The target was a DUF6881 domain-containing protein from Flavobacterium, and the sequence used may represent just one domain of it. Its site consisted largely of loops, supported by a few strands, where aromatic side chains lay among numerous glutamates.

Target sequence: MKYYKINWTHEFIEEPFLVFIEINENGFEEKKIEFYKDSVIKIASNDFERETFLNPDKFYIEDYNYQSYKERISAVEISKIYFNMEWEKAIHMQCTNMPL

The starting design, a 69-residue minibinder: NPPPIPFIPLIWINGRIIKAKERIEELEESGASSESAEEYLKELKEMLVEYEKNLKKYEEFYKEVLKHQ

Backbone model:
């Protein structure tokens, strides 16, 4: 498993500006935390996809380091411990009245 | 010249569209028999409409970005 923190400066109100992901050995997303403007947080895992989804495509780190005059995106590898701390916080925020 | 870097918002929104369509199909095939499942199905369809709208917006945005490369 590998873990990444993605920072994205952009103009889209409906897209996250901060994302944490867990990537398996085959390069696919297993868990994801998305931080949106107005303090909205969305999560996804293999067993839970309600407000957002795991991407069906492989993750390529080289796709995540660019900028233009309108946006900047960067991805850095992070520790399992750091990801798990963020995941537990996000789960606690989601753990009421959200039946599928 | 290196290949162009794919635009991440296009990757993310297309992935969401694919997954939303799959989940809608699963719920409709299973017969969405509870009030909460019916509500979720409606939410998914509304999300899909918004995703497709945003895809077009992102495509127009990145046409403009490409003019400055």
């Amino acid at each position: 498993m590998k873990y990444y923190k993605i920072n994205w400066t952009h103009e889209f109100i409906e897209e996250p500006f901060l994302v944490f992901i867990e990537i398996n050995e085959n390069g696919f997303e297993e868990k994801k935390i998305e931080f949106y403007k107005d303090s909205v947080i969305k999560i996804a895992s293999n067993d839970f996809e309600r407000e957002t989804f795991l991407n069906p495509d492989k993750f390529y780190i080289e796709d995540y380091n660019y900028q233009s005059y309108k946006e900047r995106i960067s991805a850095v590898e992070i520790s399992k411990i750091y990801f798990n701390m963020e995941w537990e916080k996000a789960i606690h925020m989601q753990c009421t009245n959200m039946p599928l | 010249n290196p290949p162009p870097i794919p635009f991440i918002p296009l990757i993310w929104i297309n992935g969401r569209i694919i997954k939303a369509k799959e989940r809608i199909e699963e719920l409709e095939e299973s017969g969405a028999s509870s009030e909460s499942a019916e509500e979720y199905l409606k939410e998914l369809k509304e999300m899909l409409v918004e995703y497709e709208k945003n895809l077009k917006k992102y495509e127009e945005f990145y046409k403009e970005v490409l003019k400055h490369q």

The binder met the site with two helices and an N-terminal loop. All the structures and effects described here were computed predictions, and none was confirmed by experiment.

The first step combined I13H and F61Y, and it scored below the starting design. On helix 1, H13 turned a marginal contact with target E15 into a hydrogen bond, while Y61 on helix 2 lay against target F12 and K70 as the phenylalanine had. Elsewhere, the binder lost packing against target F12, E14 and F53, which may have outweighed the new bond.

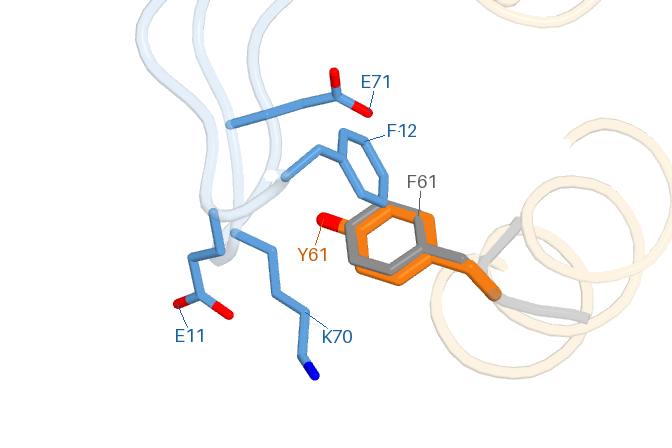
F61Y near target E11, F12, K70 and E71, with the old side chain in gray, the new one in orange and target residues in blue. Only one of the repeated predictions is pictured each time, with dashes for its possible hydrogen bonds; the description keeps to bonds found in a majority of the models.

Y40R and E50K, both on helix 2, scored above the start and became the running best. R40 kept the tyrosine's hydrogen bond to the backbone of target E49 and added one to the backbone of target R50, despite the like charge. Binder position 50, previously without a steady contact, now formed a salt bridge with target E14, while binder K57 lost its own. A lysine plausibly suited this acidic loop better than a glutamate, though either substitution could have driven the gain.

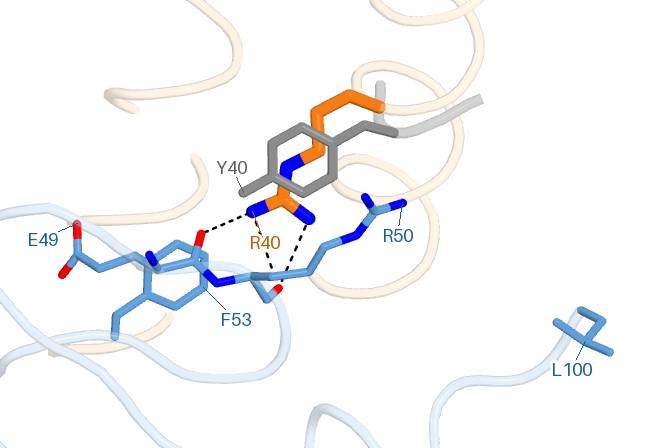
Y40R beside target E49, R50 and F53.

With P6K, L44E and E64Q, the design fell far below the running best. K6, in the N-terminal loop, gained a salt bridge to target D63, and Q64 stayed peripheral. E44, however, gave up the leucine's packing on target F53, and the whole binder shifted. A carboxylate is a poor partner for an aromatic face, so L44E was a reasonable suspect.

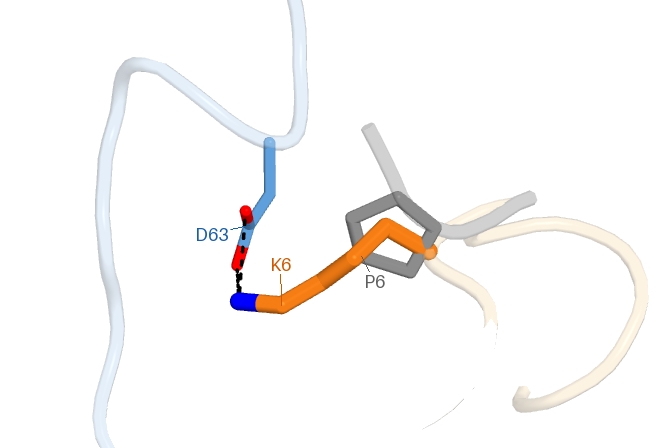
P6K next to target D63.

A20Y, N54L and E64F also scored far below the running best. Y20 still touched target F53, but L54 lost the asparagine's hydrogen bond to target E14, and F64 found no steady partner. The binder moved, and its I8 left target D63, Y64 and I73. Perhaps the space beside target F53 fitted an alanine but could not take a tyrosine without rearrangement.

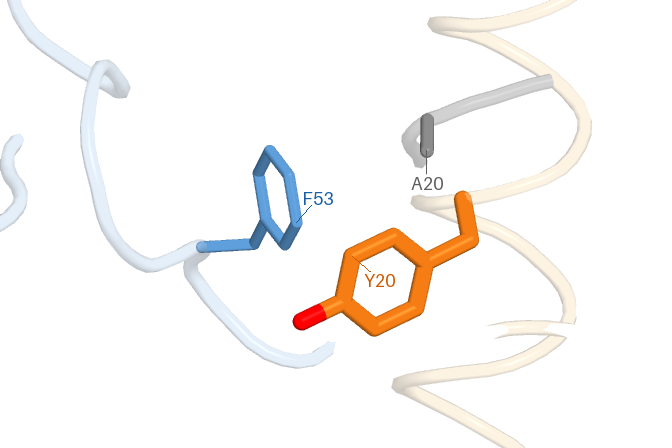
A20Y against target F53.

Next came P9A, W12F and R23K, all on helix 1, which scored above the running best and were carried forward. A9 retained the proline's contacts with target W8 and F12. The binder's new F12 occupied the tryptophan's pocket among target W8, P16, V19 and Y64, without the hydrogen bond to Y64, which was evidently dispensable in this combination. K23 preserved the salt bridge to target E49 and added packing on target E49 and F53. That closer fit may have helped, but the three effects could not be separated.

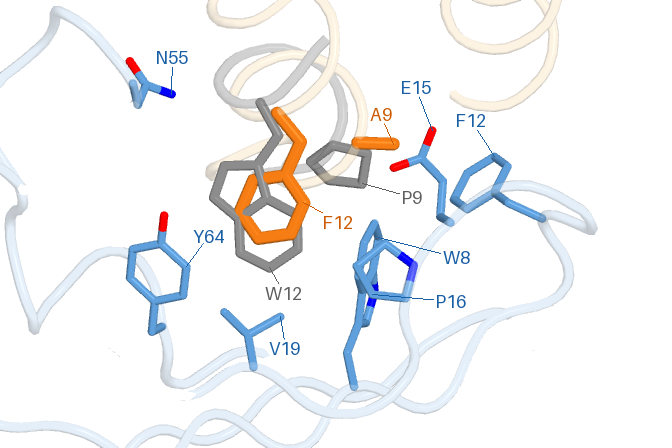
W12F and P9A among target W8, F12, P16, V19 and Y64.

Pairing R16F with Y58Q put the design far below the new running best. F16 stayed on target F53 but could not replace the arginine's salt bridge to target E15. On helix 2, Q58 still hydrogen-bonded to that glutamate and touched target F12, yet no longer packed against E15. Both substitutions thus took something from the same acidic residue, a likely source of the loss.

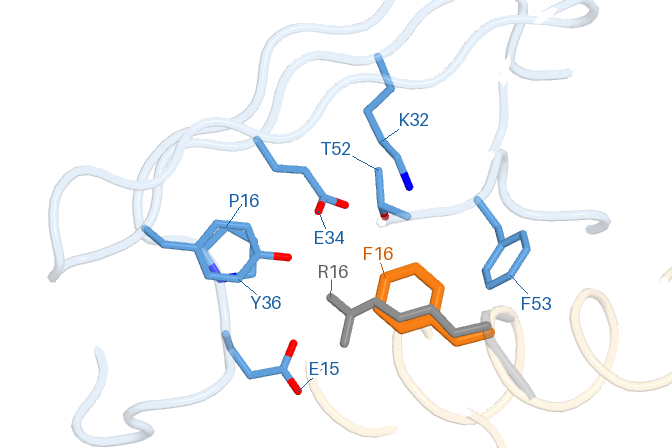
R16F near target E15, E34, Y36 and F53.

R16Y, K23E and Y58S likewise came out far below the running best. Y16 traded the target E15 salt bridge for a hydrogen bond to target K32 and packed on target F53 and N55. E23 lost the bridge to target E49, and S58 scarcely reached target F12. Removing two positive charges and an aromatic ring probably cost more on this acidic, aromatic surface than the new contacts returned.

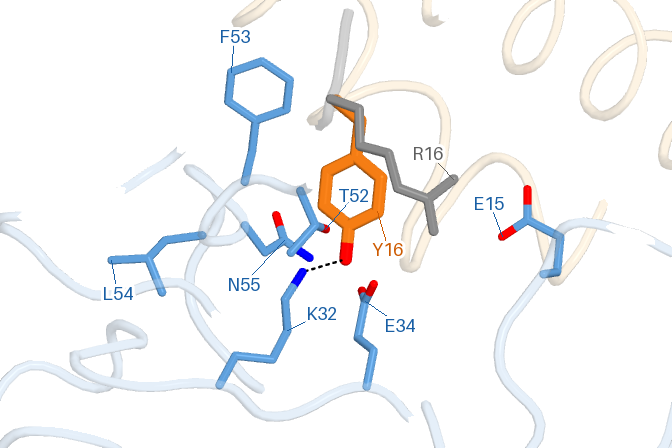
R16Y with target E15, K32, F53 and N55.

The step bearing I13K, Y62D and Q69V scored far below the running best. Neither K13 nor V69 held a steady contact, though their predecessors had only grazed the target. The clearer change was on helix 2, where Y62 had packed on target F12 and E71 and hydrogen-bonded to the latter. D62 lost all of this and set a negative charge near that glutamate, presumably adding repulsion.

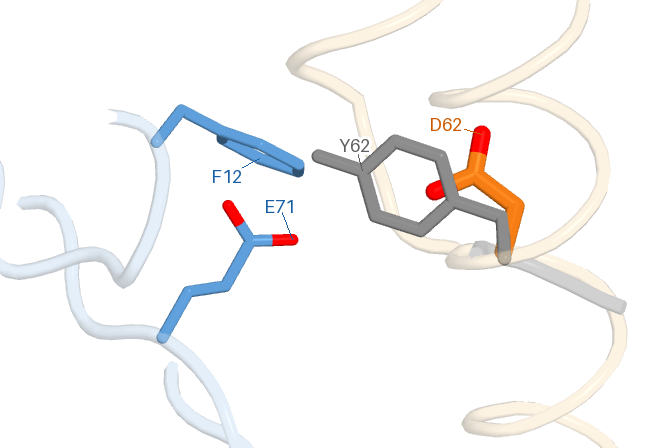
Y62D beside target F12 and E71.

I11Q, R16F and K50R together scored below the running best. R50 of the binder maintained the salt bridge to target E14, but F16 again lacked the one to target E15, and Q11 lost the backbone hydrogen bond to target N55. Binder F12 also slipped off target P16 and V19, suggesting that helix 1 was less well seated.

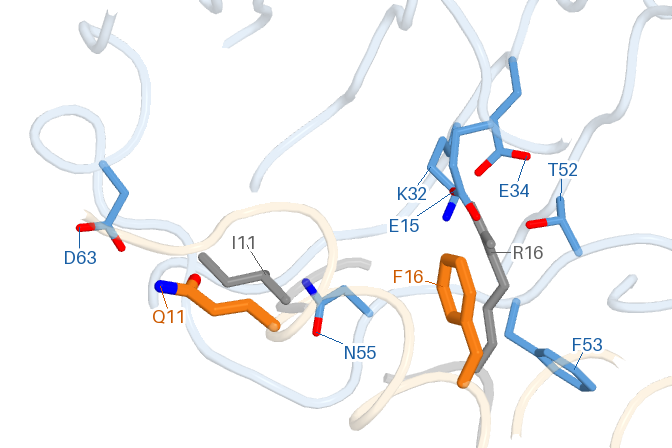
R16F and I11Q with target E15, F53, N55 and D63.

A score far below the running best followed from K19Y and Y51Q. On helix 1, K19 had bridged to target E49, hydrogen-bonded to the backbone of target L54 and packed on target F53 and P56. Y19 retained contact with only E49 and F53, without the charge pairing. Q51 lost the tyrosine's packing on target F53, as did binder A20, and binder K23 lost its salt bridge. The grip around this loop seemed to loosen from several sides.

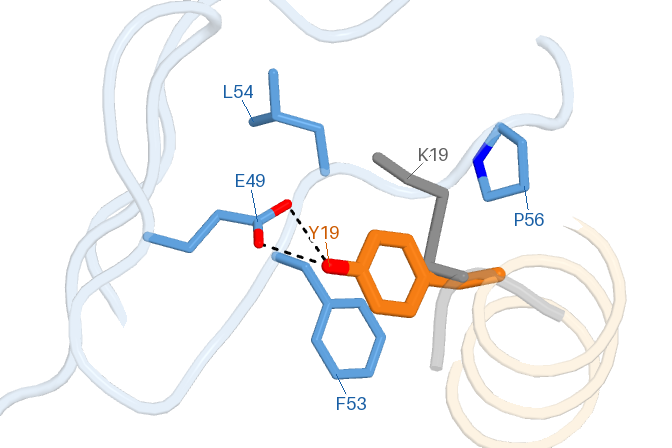
K19Y among target E49, F53, L54 and P56.

The combination of R40Q, K50L and Y58R landed below the running best. R58 looked well matched, packing on target F12 and E15 and forming salt bridges with target E14 and E15. Neither Q40 nor L50 made a steady contact, however, so the arginine's backbone hydrogen bonds and the lysine's salt bridge vanished. Those losses may have masked any benefit at position 58.

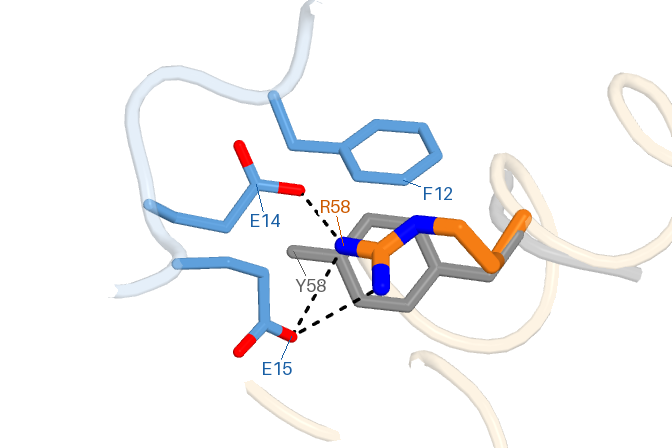
Y58R facing target F12, E14 and E15.

R40Y and F61W scored below the running best too. The restored tyrosine bonded to the backbone of target E49 but no longer to that of target R50. W61 kept the phenylalanine's partners, target F12 and K70, while neighboring binder Y62 lost its hold on target F12 and E71. The larger ring may have displaced it.

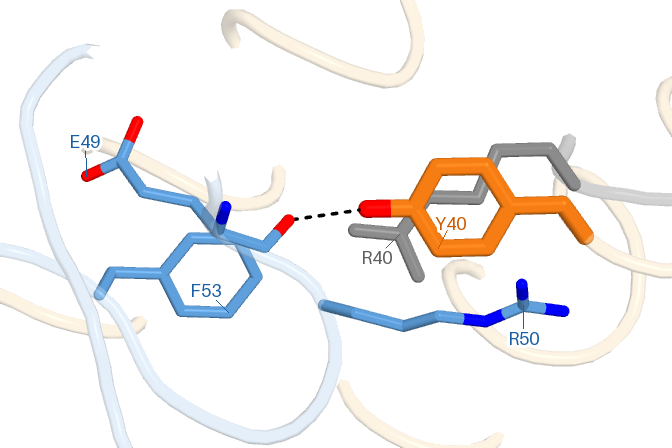
R40Y beside target E49, R50 and F53.

I5L with I11Y gave a score below the running best. In the N-terminal loop, L5 lost the isoleucine's packing on target Y66, while Y11 kept the backbone hydrogen bond to target N55 and added packing there. The lost loop contact may have mattered, but such small changes did not clearly explain the result.

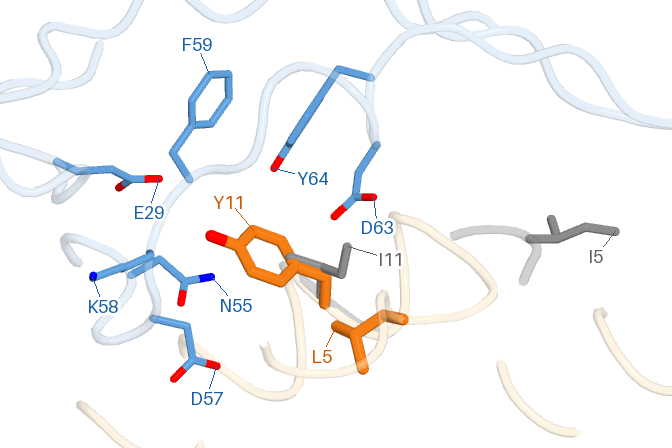
I11Y and I5L, with nearby target residues including N55, D63 and Y64.

M47F and V65I, on helix 2, scored about level with the running best and were not kept. F47 covered target E51 and F53 just as the methionine had, and I65 stayed on target K70 while leaving target Y69. Both positions appeared to tolerate a somewhat larger hydrophobic side chain.

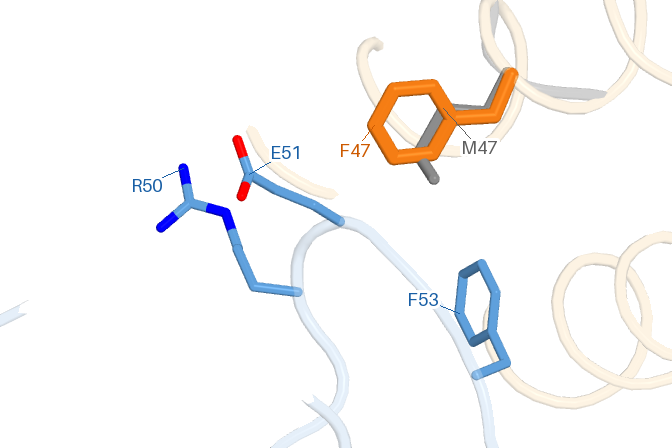
M47F against target R50, E51 and F53.

P6S, K19E and R40L took the design below the running best. S6 added a hydrogen bond to target D63. E19 still packed on target F53 and P56, but it faced target E49 with a like charge and lost the bond to the target L54 backbone. L40 touched target R50 without the arginine's hydrogen bonds. Packing alone apparently did not make up for these polar interactions.

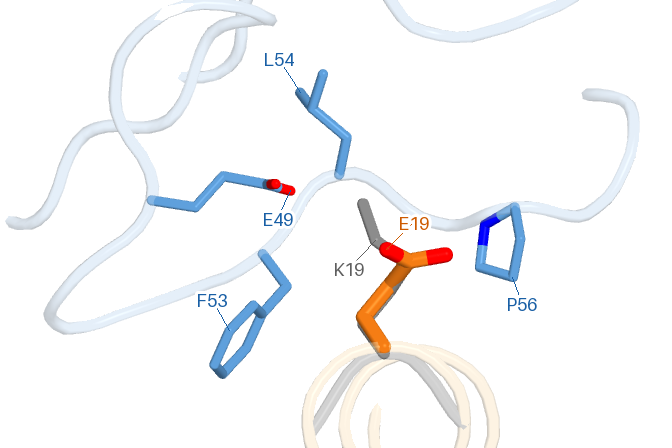
K19E near target E49, F53, L54 and P56.

Substituting I13H, R16K and M47R left the design far below the running best. H13 remained marginal. K16 kept its charge and its contact with target F53 yet made no salt bridge to target E15, possibly for lack of arginine's reach. R47 preserved the methionine's packing and bonded to the backbone of target R50 and E51, while binder R40 lost its bond to target R50, so the two arginines may have competed.

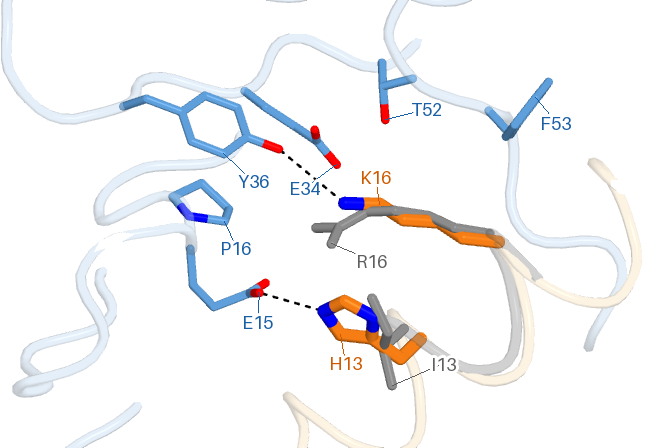
R16K with target E15, E34, Y36 and F53.

A37D and E38Q made no appreciable difference to the score, and the running best stood. Neither of these helix 2 positions had a steady contact with the target before or after, consistent with the neutral result.

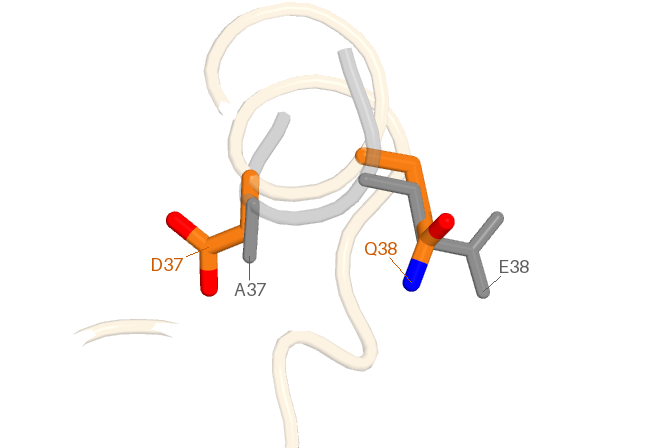
A37D and E38Q, with no target residue close enough to be drawn.

The best design overall carried P9A, W12F, R23K, Y40R and E50K. It scored far above the start, and its interface was predicted with confidence.

Its sequence: NPPPIPFIALIFINGRIIKAKEKIEELEESGASSESAEERLKELKEMLVKYEKNLKKYEEFYKEVLKHQ

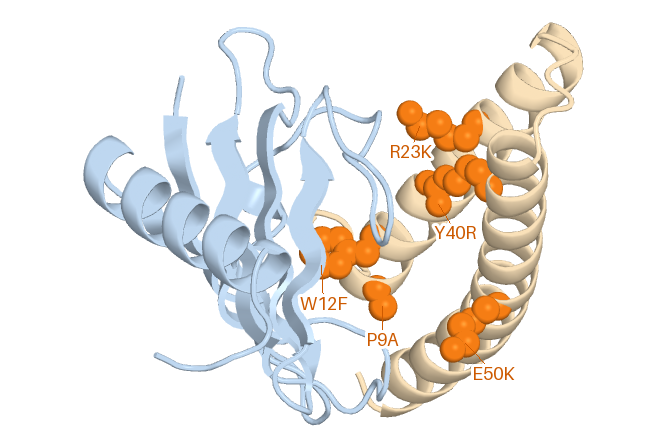
The whole final complex, with the target in pale blue, the binder in pale orange and the side chains that differ from the start as orange spheres.

Since substitutions always came in groups, the preferences at individual positions remained inferences. The predictions favored a binder that enclosed the target's aromatic residues. Target F53 was surrounded by a small A20, hydrophobic L44 and Y51, and methionine or phenylalanine at 47. Target F12 was covered by binder A9, Y58, F61 and Y62, while a phenylalanine at binder position 12 filled the pocket by target W8 and Y64, with binder I8 alongside.

Around that packing, the predictions favored long, positively charged side chains: binder R16 for target E15, K19 and K23 for target E49, K50 for target E14, and R40 for the backbone of target E49 and R50. They disfavored designs that placed acidic residues at binder positions 19, 23, 44 or 62, added bulk at 20 or 61, exchanged the tyrosines at 51 and 58 for smaller polar residues, or replaced R16, even with lysine.